# A nanobody against a bacterial putative pterin-4-alpha-carbinolamine dehydratase

The surface that the nanobody covered on this putative pterin-4-alpha-carbinolamine dehydratase was mostly helical. It combined a helix and loop near the start of the chain with the helix at its end.

Target sequence: MAADLLSVEEIDEALLTLDGWEVVDDSIRRELEFDDFMEAIDFITRIAVYAEEMDHHPEIRNVYNIVSLALTTHDAGGLTQKDFDLALKIDIEA

Starting nanobody: DVQLQESGGGLVQAGGSLRLSCAASGSIDSFLEVGWWRQAPGKEREFVARIYLNGRIDLADSVKGRFTISIDSAENTLALQMNRLKPEDTAVYYCFAYLTGPYWGQGTQVTVSS

Predicted starting complex, target first:
Amino acid sequence: MAADLLSVEEIDEALLTLDGWEVVDDSIRRELEFDDFMEAIDFITRIAVYAEEMDHHPEIRNVYNIVSLALTTHDAGGLTQKDFDLALKIDIEA
Amino acid sequence: DVQLQESGGGLVQAGGSLRLSCAASGSIDSFLEVGWWRQAPGKEREFVARIYLNGRIDLADSVKGRFTISIDSAENTLALQMNRLKPEDTAVYYCFAYLTGPYWGQGTQVTVSS
């Protein structure tokens, strides 16, 4: 099945089970703070593995020990289950 | 398809203890996340406790020091030990698991009387 946009209710339910994510426009976003730059880069490397396995990639911004992430499904024009699946895998590594 | 069934709810006096159990139809050790959420009348469902696949445990601030979450691999169950219960803990408690998607149990009522 092609990925379908989640309803507002589905998005709200999915957010209940995640840690630290919030809806901003048609994306979910999370900011993480690490002890130092190397810890931040290590985290990015670990989540990159999931992104490649899923063929679904986050927007990643890194400034020193801060990593900011955004997830959306461009082909669908908003949030799908893929965004929340990846968000959970990211939470595991956080 | 995963099915989850909670048990162990009931009526208990403040200061008492209850142990909730959640039986899963799939191997509980393979889930990315398992945990407990609760919903009190007129409130949104809120996080209580979770275990991630890598073994990391998170607890809500309101239950830290009182509740303990664990997996019994032999029985293939998720448990929530609830000690020093307060009336504010009164809610329907839902078992949650994530494998290839989210799965919720039907809920079990916990009522703490003063």

Residues are numbered sequentially along each chain, without an antibody scheme. All structures and outcomes here were predicted by computation, and none was measured.

In the starting model, binder W37, R45, R50, F96 and W104 met target E13, L16 and T17 on the first helix. Binder L32, E33, Y52, N54, R56 and Y98 covered the terminal helix, from target Q81 to I92. This design served as the current lead at the outset.

## The margins of the CDR loops

Carrying T100->S in CDR3, the binder formed a predicted interaction that roughly matched that of the starting design. Threonine had no stable contact, and serine, one methyl group smaller, only grazed target D85. The substitution was not kept.

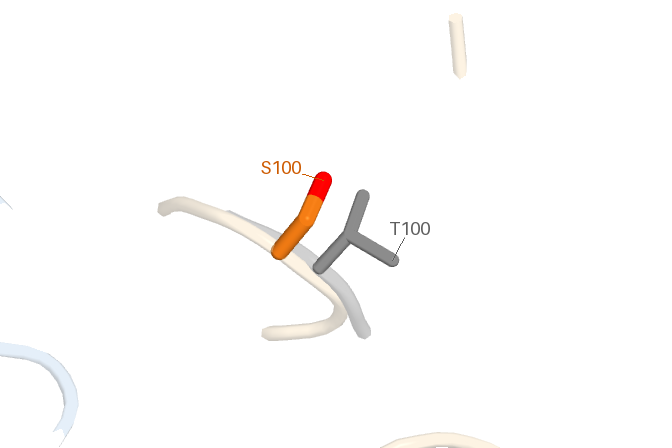
T100->S, with the old side chain gray and the new one orange; target residues, blue in close-ups, are too distant to appear here. Here and below, any dashes link polar atoms that lie close in one sampled model; some don't hold up in repeat predictions, and the text doesn't count them.

Pairing D29->F in CDR1 with T100->S amounted to a large predicted setback. Neither side chain at binder position 29 held a steady contact, and S100 merely brushed target Q81 and D85. Elsewhere, binder R56 gained a hydrogen bond to the backbone of target A94, while binder Y52 lost its packing against target L88. The pair was dropped.

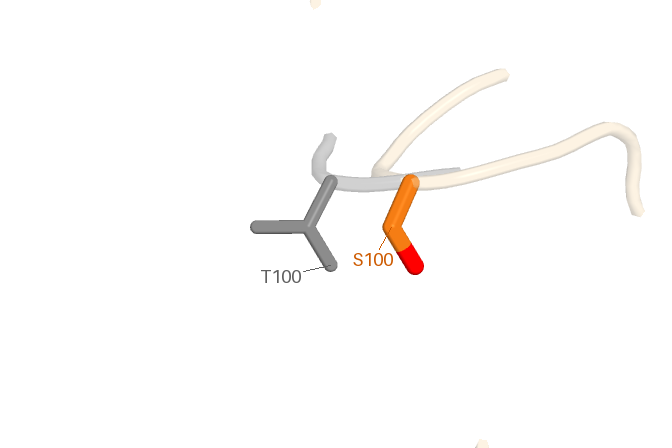
T100->S in the paired design, with no target residue near enough to draw.

The variant with D29->F alone was expected to bind far less avidly than the current lead, so this substitution sufficed for the loss. Binder Y52 again parted from target L88, although F29 made no lasting contact itself. A bulky aromatic ring in place of aspartate may have reshaped CDR1 and disturbed its neighbours.

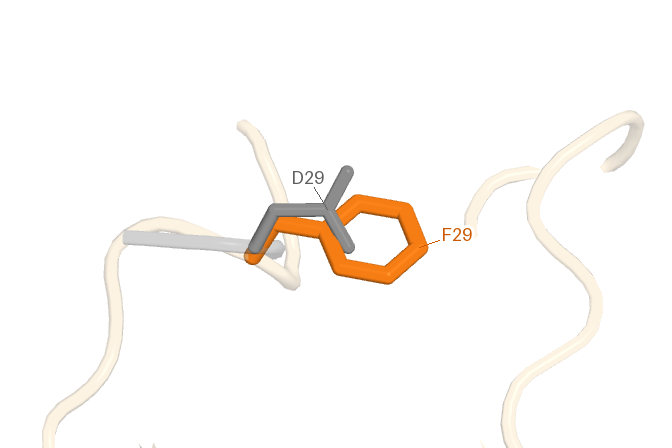
D29->F, with no target residue close enough to show.

On the next prediction, L53->I in CDR2 made binding stronger. Leucine had no steady partner, whereas isoleucine lightly touched target I92, and binder R56 gained a hydrogen bond to the backbone of target A94. Isoleucine branches closer to the backbone and may have settled the loop against the end of the helix. This design became the current lead.

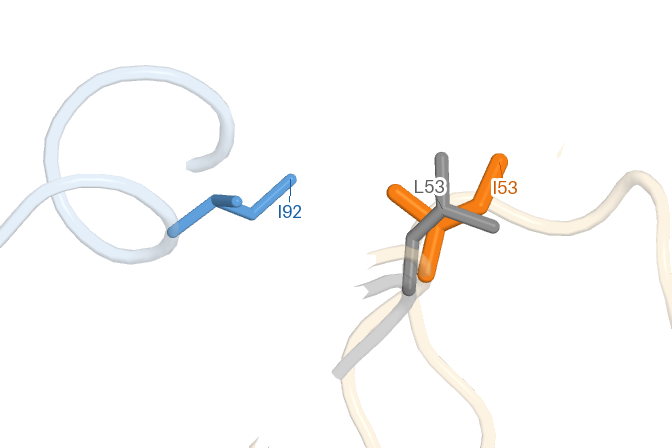
L53->I beside target I92.

## The binder face across the two helices

With E33->S and Y52->F, the modelled interaction was much weaker than that of the current lead. Binder position 33 still rested against target L88. Binder Y52, however, had lain across target L88, D91 and I92, and phenylalanine retained only I92. The tyrosine hydroxyl may have helped seat the ring, but neither substitution was tested alone.

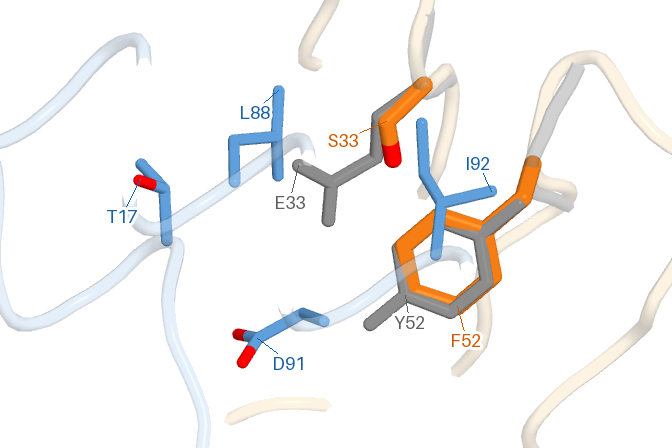
Y52->F and E33->S with target T17, L88, D91 and I92.

The computed verdict on Y52->V with N54->D was a severe setback. The binder could no longer be placed reliably on the target. Y52 had supplied a broad ring against the terminal helix, while N54 had both touched target I92 and hydrogen-bonded to its backbone. Valine covers less surface, and aspartate lacks the amide donor and brings negative charge toward target D91. Either change could have been responsible.

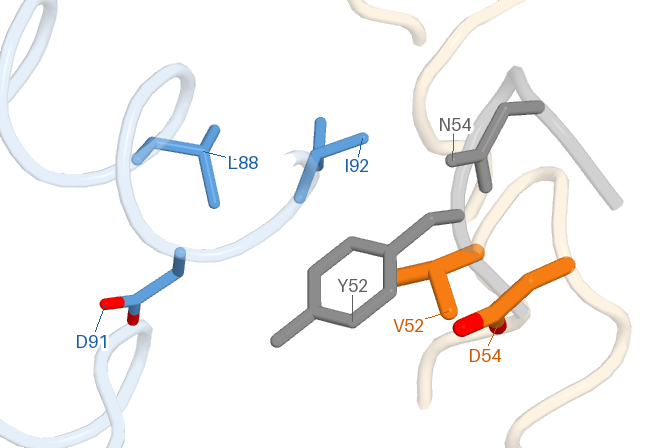
Y52->V and N54->D with target L88, D91 and I92.

The P102->T variant was expected to bind much less avidly than the current lead. In CDR3, proline had skimmed target Q81, and threonine instead pressed against target T17. Binder W37 and W104 both lost their packing on T17, and W37 also lost its hydrogen bond to the backbone of target L16. A new salt bridge between binder R45 and target E13 apparently could not make up for disturbing the two tryptophans.

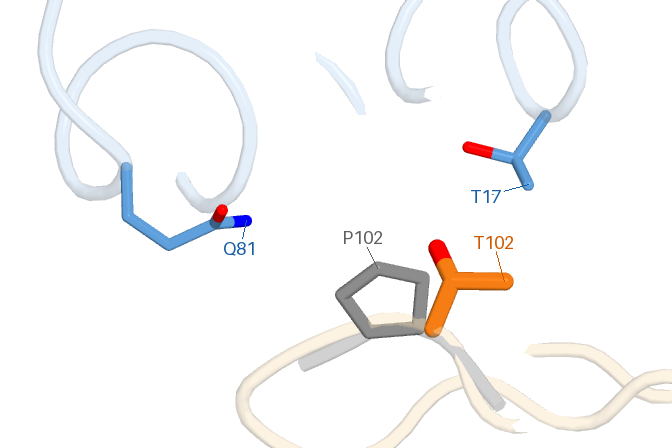
P102->T with target T17 and Q81.

As modelled, E33->D together with F96->K made binding far weaker. Binder E33 had leaned on target L88 and binder F96 on target T17, but the new design had no dependable bound arrangement. Burying a lysine could have been costly, as could shortening the acidic side chain, and the two effects were not separated.

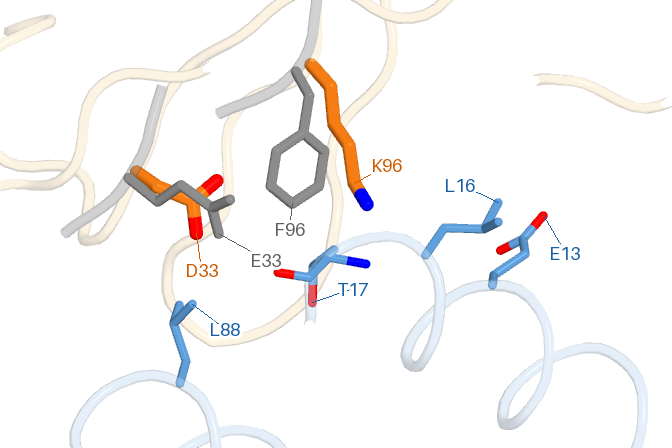
F96->K and E33->D with target E13, L16, T17 and L88.

Carrying R50->I in CDR2, the binder had a far weaker predicted interaction than the current lead. Arginine had donated a hydrogen bond to the backbone of target T17, and with isoleucine the binder's placement became uncertain. Backbone carbonyls at the end of a helix often lack partners, which probably suited a long, positive donor. Isoleucine offered neither the reach nor the hydrogen bond.

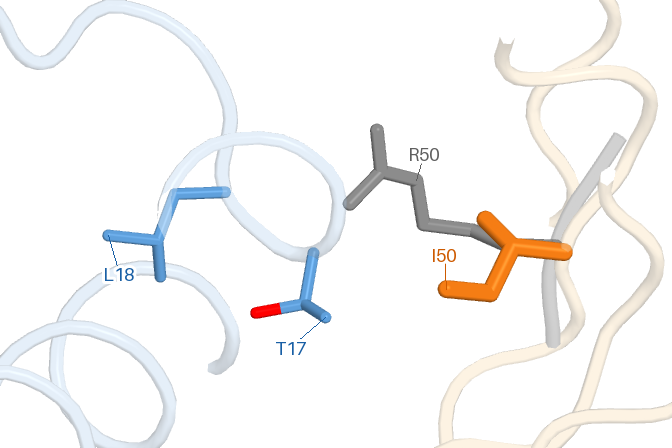
R50->I with target T17 and L18.

For Y98->K in CDR3, the prediction was a major setback. Tyrosine had hydrogen-bonded to target Q81 and D85 while lying against target L88. Lysine might in principle have paired with D85, yet no trustworthy complex emerged. The site seemed to need a rigid ring with a polar tip more than a complementary charge. The current lead still carried only L53->I.

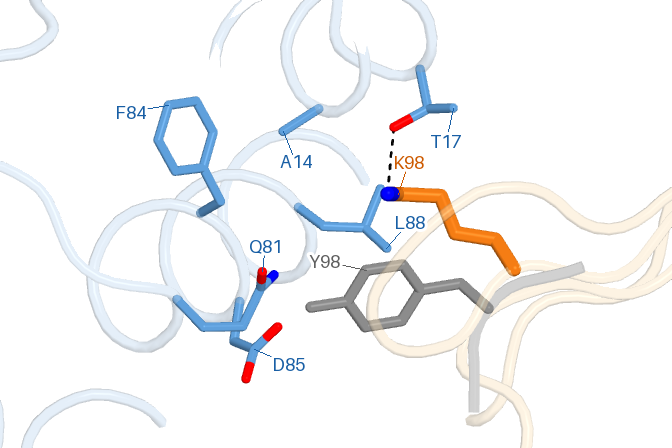
Y98->K with target residues including Q81, F84, D85 and L88.

## CDR1 and CDR2 around the terminal helix

The E33->M variant was predicted to bind more avidly than the current lead. Both side chains packed against target L88, but methionine offered that leucine a long, nonpolar partner and removed a negative charge facing an acidic target. This plausibly outweighed the loss of the hydrogen bond from binder R56 to the backbone of target A94. E33->M joined L53->I in the current lead.

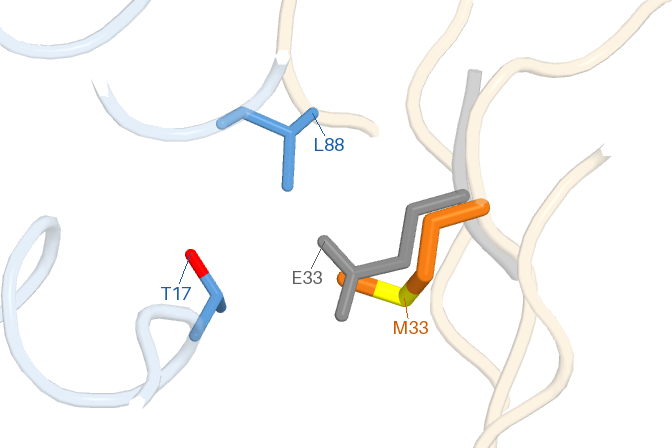
E33->M with target T17 and L88.

By prediction, L32->D left binding about the same. Like leucine, aspartate sat against target K89 and I92, and it added a salt bridge to K89. The cost of drawing a charge away from water may have cancelled the benefit of the ion pair. The current lead kept L32.

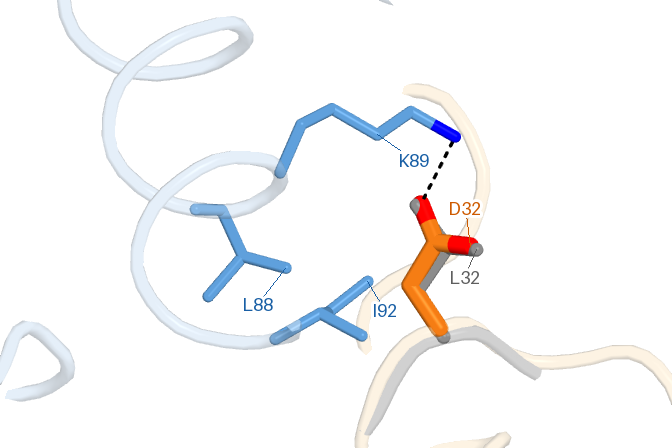
L32->D with target L88, K89 and I92.

With R50->N and R56->F, the computed interaction fell far below that of the current lead. The two binder arginines had hydrogen-bonded to the backbones of target T17 and D91, respectively, and without them no convincing binding geometry was found. The result agreed with R50->I in suggesting a need for long, positive donors, although the share due to R56->F remained unknown.

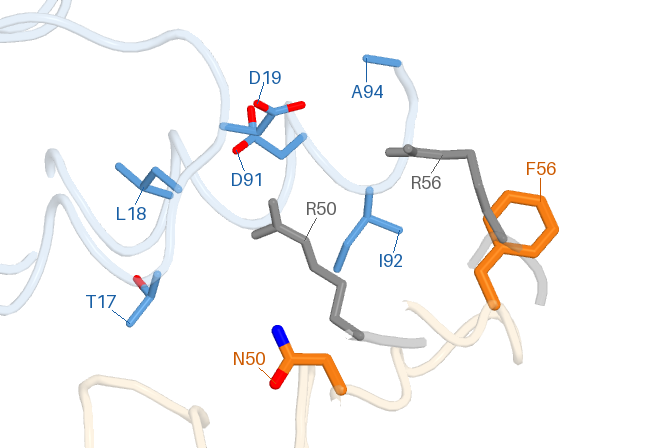
R50->N and R56->F with target residues including T17, D19, D91 and A94.

## CDR3 and the interface rim

T100->S, now made on the lead containing M33 and I53, came out as a neutral change in the prediction. Threonine and serine each made only glancing contact with target D85, so the methyl group appeared to matter little. The current lead was unchanged.

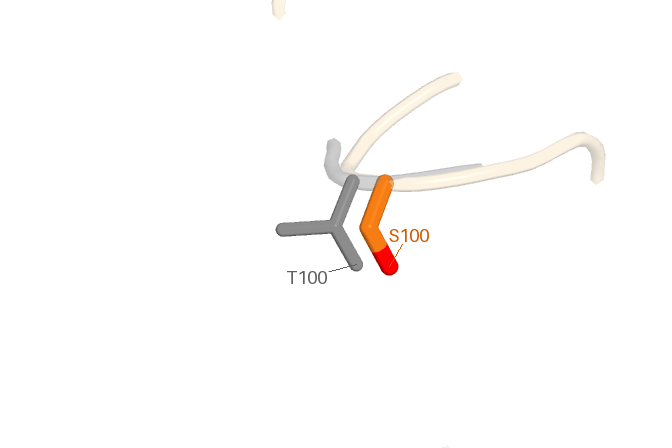
T100->S, with no target residue within drawing distance.

The design combining L32->D and T100->S was expected to bind about as well as the current lead. Binder D32 again formed a salt bridge with target K89, this time packing against target L88 and I92, while S100 had no consistent contact. Two individually neutral substitutions stayed neutral together, and the pair was not adopted.

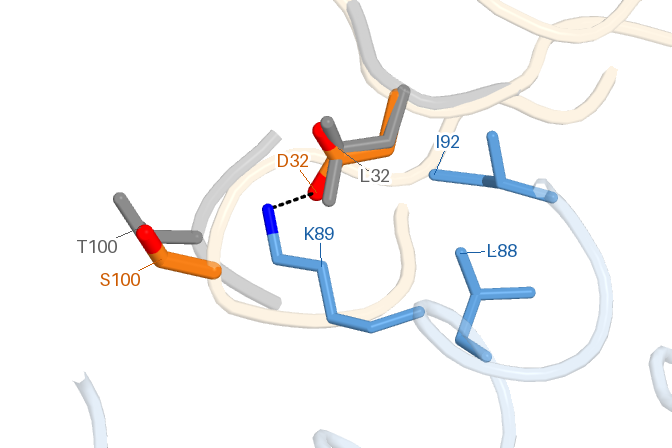
L32->D and T100->S with target L88, K89 and I92.

F96->V with T100->S was predicted to make binding stronger. Phenylalanine had packed against target T17, which valine scarcely reached, and position 100 still just brushed target D85. Binder M33 shifted from target L88 to T17, and binder W104 lost its packing on T17. Binder R45 gained a salt bridge with target E13, and binder Y98 a hydrogen bond to the backbone of target F84.

Because T100->S alone had been neutral on the same lead, the gain pointed to F96->V, at least alongside S100. A smaller nonpolar side chain may have given its neighbours room to settle. Both substitutions were kept.

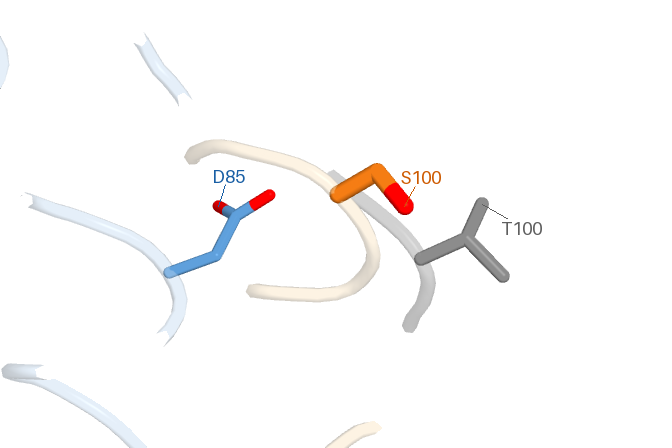
T100->S beside target D85.

## The whole interface

That last design was the best overall. It carried E33->M, L53->I, F96->V and T100->S, had a confidently modelled interface, and was predicted to bind far better than the starting nanobody.

Final nanobody: DVQLQESGGGLVQAGGSLRLSCAASGSIDSFLMVGWWRQAPGKEREFVARIYINGRIDLADSVKGRFTISIDSAENTLALQMNRLKPEDTAVYYCVAYLSGPYWGQGTQVTVSS

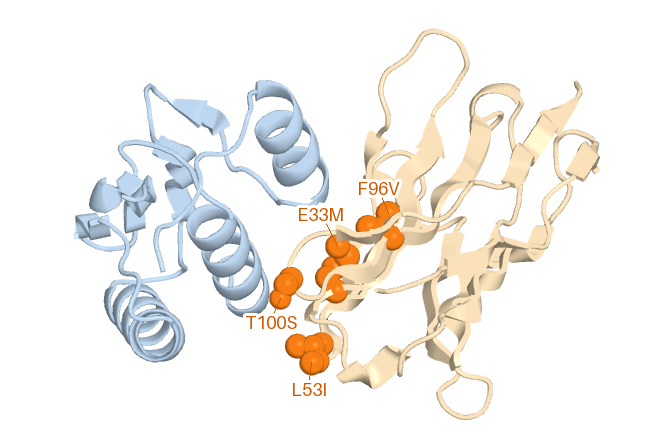
The final complex, with the target pale blue, the binder pale orange and side chains that differ from the start as orange spheres.

Along the target's terminal helix, the predictions favored an aromatic ring with a polar tip at binder position 98, spanning target Q81 to L88. They also favored keeping binder Y52, N54 and R56 around target D91 and I92, though these were changed only in paired designs. At the first helix, they favored a long, positive donor at binder position 50, which in the final model bonded to the backbone of target T17 and formed a salt bridge with target D19. Binder W37 seemed best left undisturbed against target L16 and T17.

Around these anchors, the predictions preferred nonpolar binder side chains of suitable shape: methionine at 33, isoleucine at 53, valine at 96 and proline at 102. They tolerated leucine or aspartate at 32 and threonine or serine at 100. They disfavored phenylalanine at 29, threonine at 102, lysine at 98 and the loss of arginine at 50.